The target is bacterial inosine-5'-monophosphate dehydrogenase.

Target sequence: MTVARILAEKGSSVITVSPDRTLDEAIHLLADKSIGAVVVTNADGTVAGIISERDIMRVLARHGGASFDERVSAHMTTKVVTCTRTATIEDVMETMTNGRFRHIPVCEEGKLVGMISIGDVVKRRIATVEAEHQAMRDYITMA

Starting binder: MSEERKKELIKFLKQAVKNTQRNKENLVVLAGGDIEKAKKLIKDYVEETQYEEFLKKVLKLLQ

This is the structural model for those sequences.
Amino acid sequence: MTVARILAEKGSSVITVSPDRTLDEAIHLLADKSIGAVVVTNADGTVAGIISERDIMRVLARHGGASFDERVSAHMTTKVVTCTRTATIEDVMETMTNGRFRHIPVCEEGKLVGMISIGDVVKRRIATVEAEHQAMRDYITMA
Amino acid sequence: MSEERKKELIKFLKQAVKNTQRNKENLVVLAGGDIEKAKKLIKDYVEETQYEEFLKKVLKLLQ
Repeated sequence: MTVARILAEKGSSVITVSPDRTLDEAIHLLADKSIGAVVVTNADGTVAGIISERDIMRVLARHGGASFDERVSAHMTTKVVTCTRTATIEDVMETMTNGRFRHIPVCEEGKLVGMISIGDVVKRRIATVEAEHQAMRDYITMA
Repeated sequence: MSEERKKELIKFLKQAVKNTQRNKENLVVLAGGDIEKAKKLIKDYVEETQYEEFLKKVLKLLQ
């Protein structure tokens, strides 16, 4: 199973934010969409970074409410590991495990085209395990 | 802070608690019974638990 297939099944729309938006705006976006992270994109569609709810909470915990007006660019993760549509689910799982990433942007020719979360990967892994379990049950009951 | 901003922060924190609980479940599935993966992910699981406790404390203070 490839990233391309996962994006096709979950939907290809990507929620993004500009680096010059405020943390308050990022909070609204994350809460309204019920997501844990959002890709930060430049005007040309390239990835500038990624910012998570946890990144924002760390800032608020250390700097207080004045931080709401600070820029996403000041607190985002800029060293972002990405993948392509041709990556396998196993490649993504390995990257998430080894790098301790929960979200990996999907890029084609330097442009953002999607994002894969740990939840997306887990959903497919559960479906695979359930299919294997059902196939094994069918084999045992037919024997 | 304004009441509107406080309400939005509470909504954000409640969602963050749910996300953290789901992350812990997802980490268990990601390990998938592979002991070497489990060893790598134990640290992440502990961090999720500590974060969940922190979020719940902040929620109590705001509510």

All structures and binding changes described here are computed predictions, not experimental observations.

## Variant 1

What does Leu9→Phe, in the binder's first helix, do to binding?

Prediction: It is expected to help, and this variant becomes the parent, the design on which further edits are made. Leucine touches only target Phe68, whereas phenylalanine also reaches Ile27, Met57 and Leu60. The larger ring probably fills this hydrophobic patch more completely.

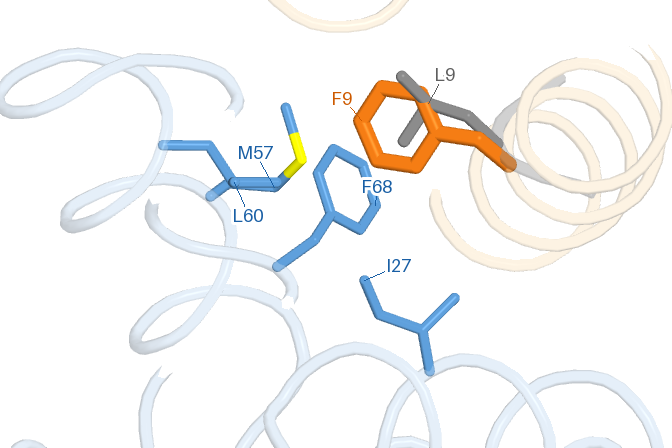
Leu9→Phe, with the old side chain gray, the new one orange, and target Ile27, Met57, Leu60 and Phe68 blue. These views use one predicted model apiece and draw its polar contacts as dashes; the text follows the consensus of the predictions, so the two can differ.

## Variant 2

How does Lys11→Ile + Phe12→Tyr fare in the same helix?

Prediction: It comes out far behind the parent. Binder position 11 loses its salt bridge to target Asp32. Tyr12 gains a hydrogen bond to target His28 but gives up packing against Leu30, Glu53 and Ile56. Its hydroxyl may suit this largely nonpolar site poorly, though either edit could be responsible.

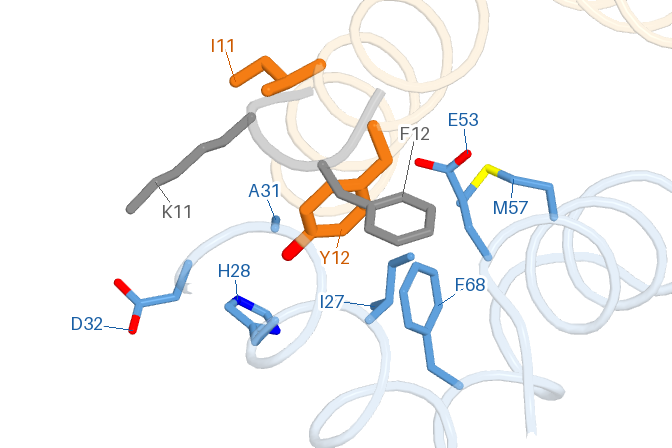
Lys11→Ile + Phe12→Tyr near target Ile27, His28, Asp32 and Met57.

## Variant 3

What follows from Ala16→Gly + Asn19→His + Asn23→Ser along the first helix?

Prediction: Predicted binding is much weaker, with no reliable placement of the binder. The parent's Asn19 hydrogen-bonds to target Glu53, while its Ala16 and Asn23 make only glancing contact. Histidine might disrupt that bond, and glycine might loosen the helix.

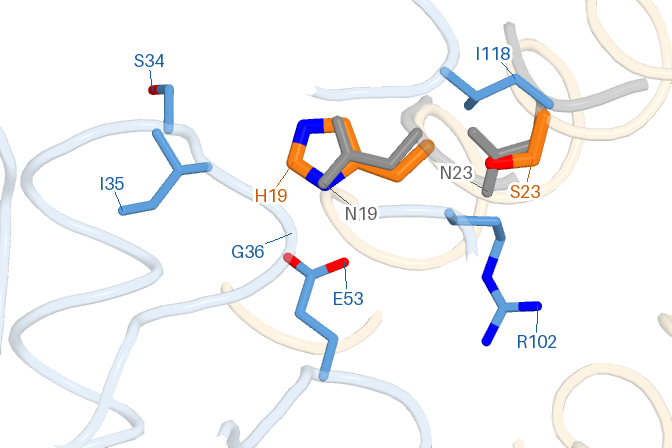
Asn19→His + Asn23→Ser near target Glu53, Arg102 and Ile118.

## Variant 4

Does the first-helix edit Asn26→Phe help or hurt?

Prediction: It is expected to hurt greatly. The ring keeps contact with target Val122 but trades Ile118 for Gly119, and binder Asn19 stops packing against target Glu53. Despite its hydrophobic neighbours, this position may lack room for a ring.

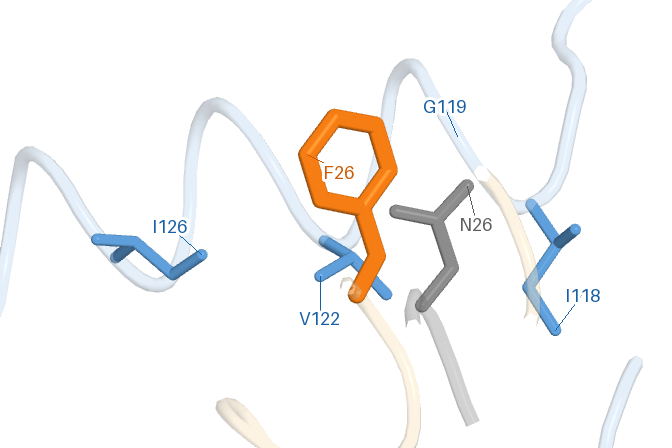
Asn26→Phe beside target Ile118, Gly119, Val122 and Ile126.

## Variant 5

What is the effect of Leu55→Ser in the binder's second helix?

Prediction: The variant falls far behind, and its bound arrangement is uncertain. The parent's Leu55 rests against target Met57. Small, polar serine probably removes hydrophobic packing that supports the interface or the binder's own fold.

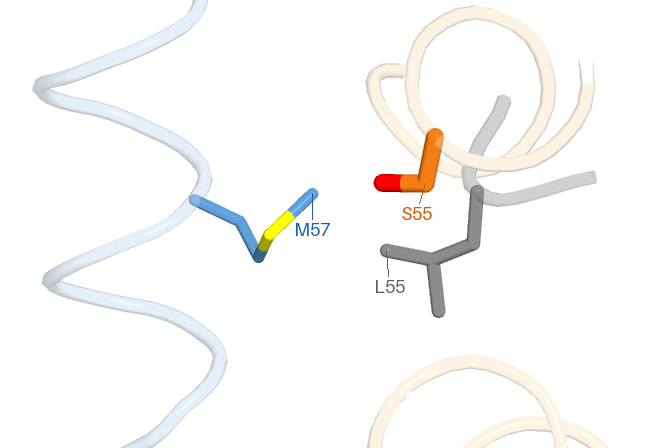
Leu55→Ser beside target Met57.

## Variant 6

How does Val29→Trp + Asp44→Gly, one edit in each helix, compare with the parent?

Prediction: Predicted binding is far weaker. Tryptophan keeps valine's contacts with target Val122 and Ile126 and adds Arg125 and Val129. Glycine, however, forfeits a salt bridge to target Arg100, and binder Asn19 loses its hydrogen bond to target Glu53. These losses, or a less stable helix, may outweigh the added packing.

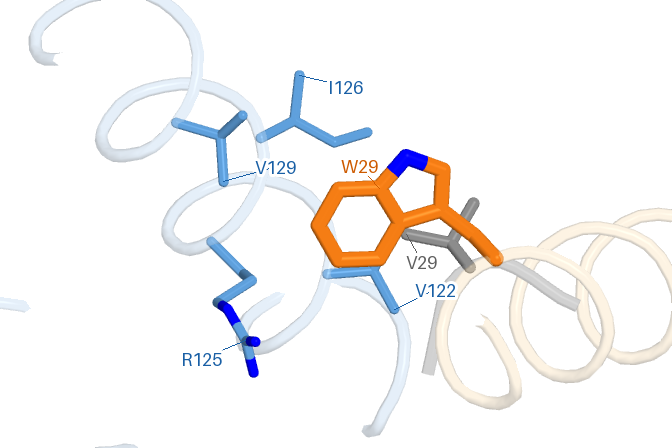
Val29→Trp with target Val122, Arg125, Ile126 and Val129.

## Variant 7

What happens with Leu27→Glu + Leu30→Tyr, late in the first helix?

Prediction: The pair is expected to hurt substantially. Glu27 exchanges packing on target Ile118 for a salt bridge to Arg102. Tyr30 retains leucine's contacts and hydrogen-bonds to target Thr97 and the Met93 backbone. These gains do not explain the result, although burying polar groups may cost more than their bonds repay.

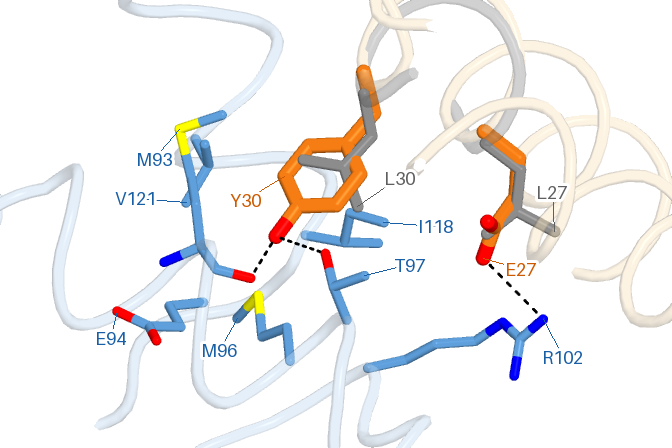
Leu27→Glu + Leu30→Tyr among target Met93, Thr97, Arg102 and Ile118.

## Variant 8

Where does Leu41→Ile + Phe54→Ala, in the second helix, leave the design?

Prediction: It ends up far behind, without a dependable model of the complex. In the parent, Leu41 lies against target Thr97 and Phe54 against target Met57. Alanine removes a large nonpolar surface, and β-branched isoleucine may fit differently, but their effects cannot be separated.

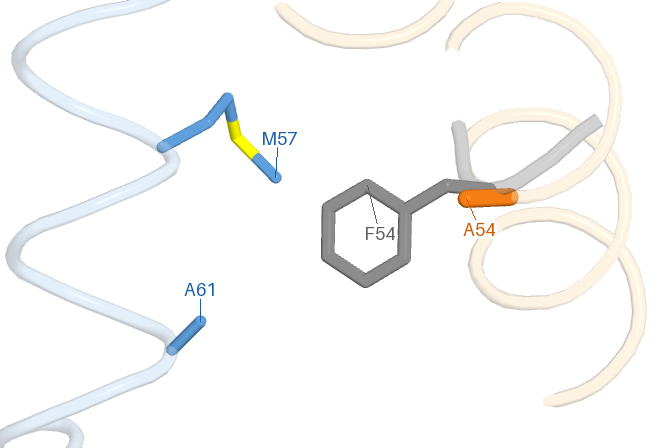
Phe54→Ala near target Met57 and Ala61.

## Variant 9

What does Leu30→Ser + Phe54→Glu do across the two helices?

Prediction: Predicted binding weakens sharply, and the binder's position is unresolved. Polar side chains replace two nonpolar ones, plausibly undoing the packing of Leu30 on target Met93 and Ile118 and of Phe54 on target Met57.

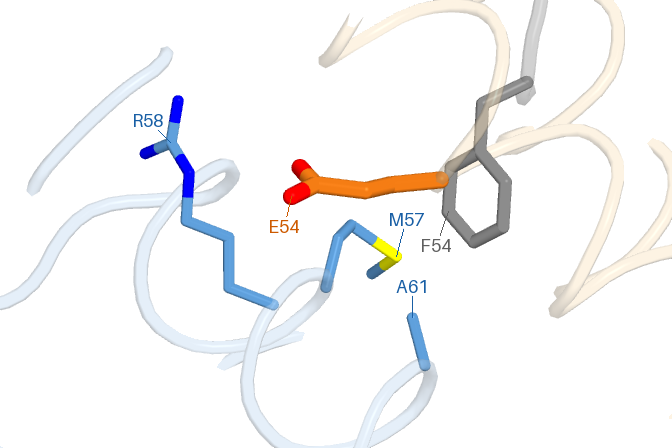
Phe54→Glu near target Met57, Arg58 and Ala61.

## Variant 10

How does Leu27→Phe + Glu48→Asp + Phe54→Glu fare?

Prediction: It comes out about level with the parent, which is retained. The binder shifts, with Phe27 against target Arg102 and Ile118. The shorter Asp48 loses the salt bridges to target Arg54 and Arg102, while binder Glu54 now pairs with target Arg54 and binder Gln15 gains hydrogen bonds. Gains and losses may cancel, so binder Phe54 appears replaceable in this setting.

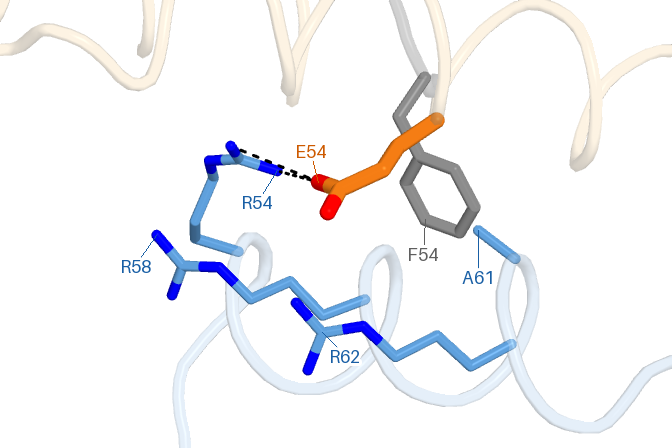
Phe54→Glu near target Arg54, Arg58, Ala61 and Arg62, with the old binder laid onto the new pose.

## Variant 11

What follows from Glu48→Leu + Tyr51→Phe in the second helix?

Prediction: Predicted binding is stronger, making this the new parent. Leu48 gives up the salt bridges to target Arg54 and Arg102 but still lies against Arg102. Phe51 keeps tyrosine's packing on target Arg54 and Met57 and adds Glu53. Nonpolar groups may suit the carbon-rich stems of these charged residues, though neither edit is tested alone.

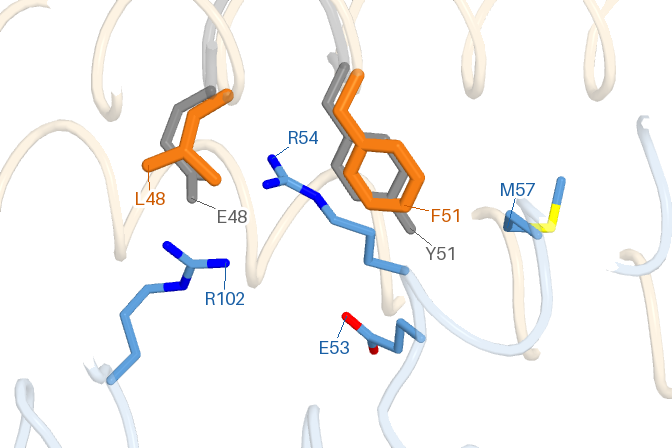
Glu48→Leu + Tyr51→Phe with target Glu53, Arg54, Met57 and Arg102.

## Variant 12

Does Val29→Ala + Lys40→Glu + Phe51→Trp, spanning both helices, help or hurt?

Prediction: It is expected to hurt severely. Ala29 only grazes target Val122 and no longer reaches Ile126. Glu40 loses lysine's hydrogen bond to target Asn98 and most of its contact with Thr97, while Trp51 stops packing against target Glu53. Any of these losses could contribute.

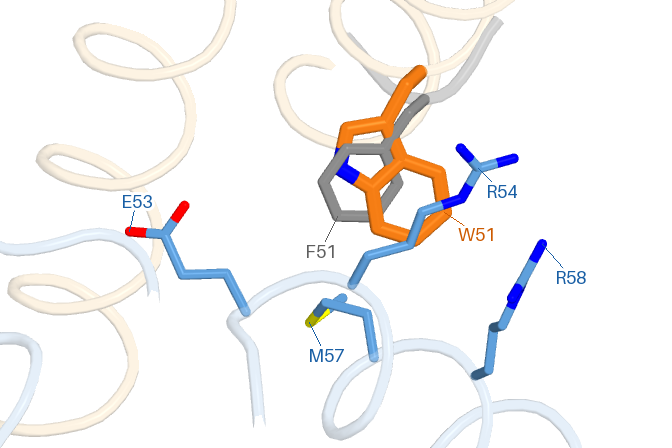
Phe51→Trp beside target Glu53, Arg54, Met57 and Arg58.

## Variant 13

What is the effect of Phe9→Ala + Leu27→Met in the first helix?

Prediction: This variant trails far behind and cannot be placed with confidence. Alanine is too small to span target Ile27, Met57, Leu60 and Phe68 as Phe9 does. That fits the size preference suggested by variant 1, although replacing binder Leu27 beside target Ile118 may also matter.

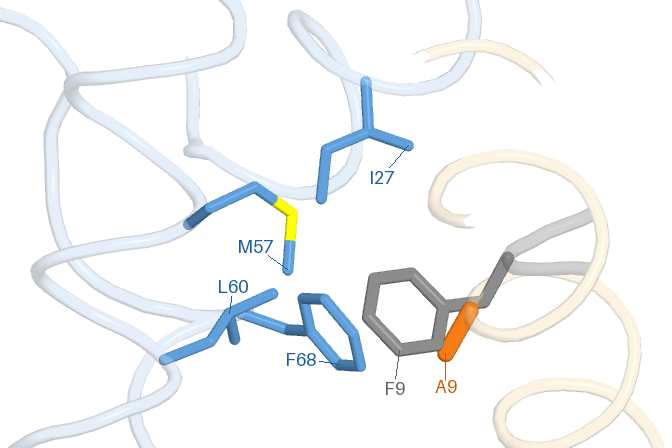
Phe9→Ala with target Ile27, Met57, Leu60 and Phe68.

## Variant 14

How does the second-helix pair Glu47→Met + Phe51→Leu compare with the parent?

Prediction: Much weaker binding is predicted. Met47 settles against target Arg54, which glutamate only brushes, but Leu51 scarcely reaches target Arg54 and Met57. Losing the ring's broad contact is a plausible cause.

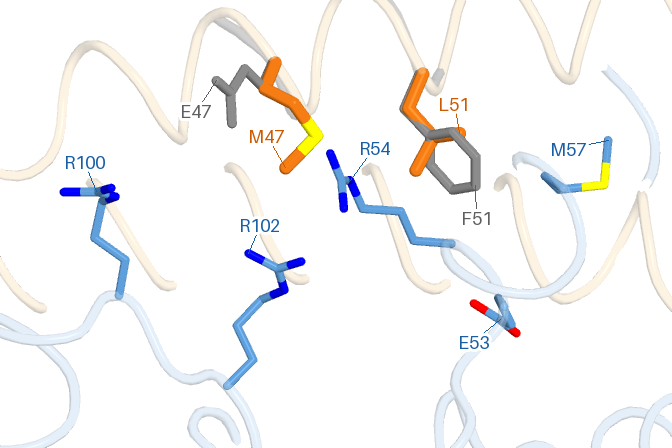
Glu47→Met + Phe51→Leu near target Glu53, Arg54, Met57 and Arg100.

## Variant 15

What happens with Arg5→Glu + Leu27→Ile + Asp44→Trp?

Prediction: The variant comes out far behind. The binder adopts a different pose, with Ile27 and Trp44 against target His133. Position 5 loses its salt bridges to target Asp24 and Asp69, and position 44 its bridge to target Arg102. These charge pairs probably help orient the binder.

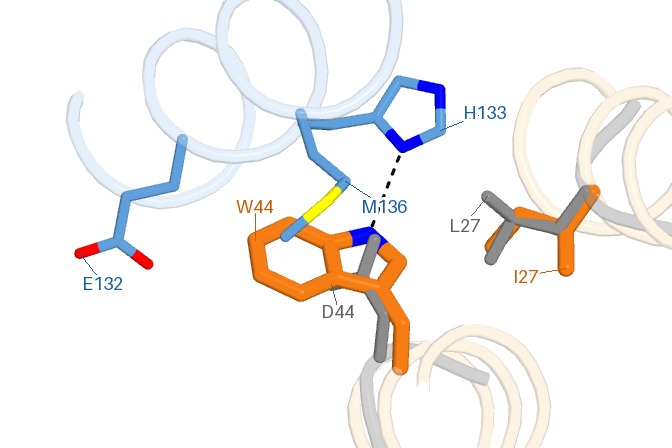
Leu27→Ile + Asp44→Trp near target Glu132, His133 and Met136, with the old binder laid onto the new pose.

## Variant 16

What does Glu8→Ile + Asn23→Asp + Asp44→Glu do across both helices?

Prediction: It comes out ahead and becomes the parent. Ile8 keeps contact with target His28 while removing a charge near acidic target residues. Asp23 adds a salt bridge to target Arg102, and the longer Glu44 pairs with target Arg54 as well as Arg102. Better charge matching is a likely reason, with no single edit isolated.

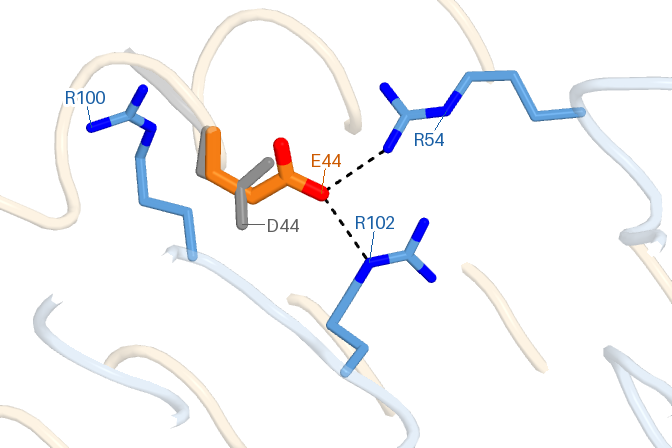
Asp44→Glu with target Arg54, Arg100 and Arg102.

## The resulting design

Variant 16 is the best overall, with far stronger predicted binding than the start. It carries Glu8→Ile + Leu9→Phe + Asn23→Asp + Asp44→Glu + Glu48→Leu + Tyr51→Phe.

Final binder: MSEERKKIFIKFLKQAVKNTQRDKENLVVLAGGDIEKAKKLIKEYVELTQFEEFLKKVLKLLQ

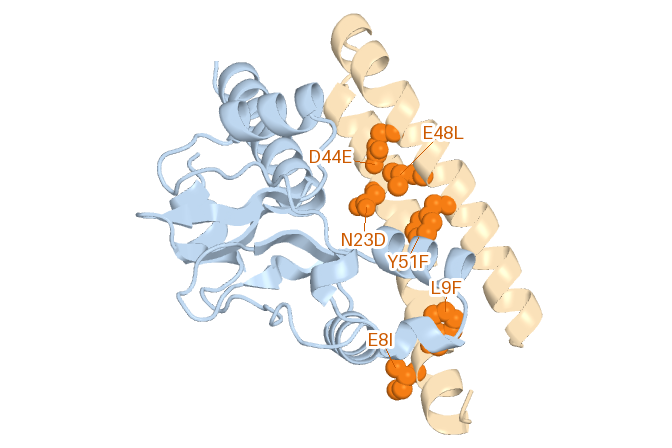
The final complex, with the target pale blue, the binder pale orange and side chains that differ from the start as orange spheres.

The predictions favor a hydrophobic cluster around target Met57, with phenylalanine at binder positions 9, 12 and 51 and leucine at 55. Single edits support positions 9 and 55, while the others are inferred from combinations. A second patch, target Met93, Ile118, Val122 and Ile126, appears to suit the binder's aliphatic Leu27, Val29 and Leu30, alongside a compact Asn26.

Around these patches, the predictions favor matched polar partners: binder Arg5 for target Asp24 and Asp69, binder Asn19 for target Glu53, and binder acids at 23 and 44 for the target's Arg54 and Arg102 region, where binder position 48 can be leucine. They disfavor shrinking the main hydrophobic side chains or putting a ring at 26. Less certainly, they also disfavor polar replacements at 12, 27 and 30, glycine within the helices, and charge reversal at 5 or 40.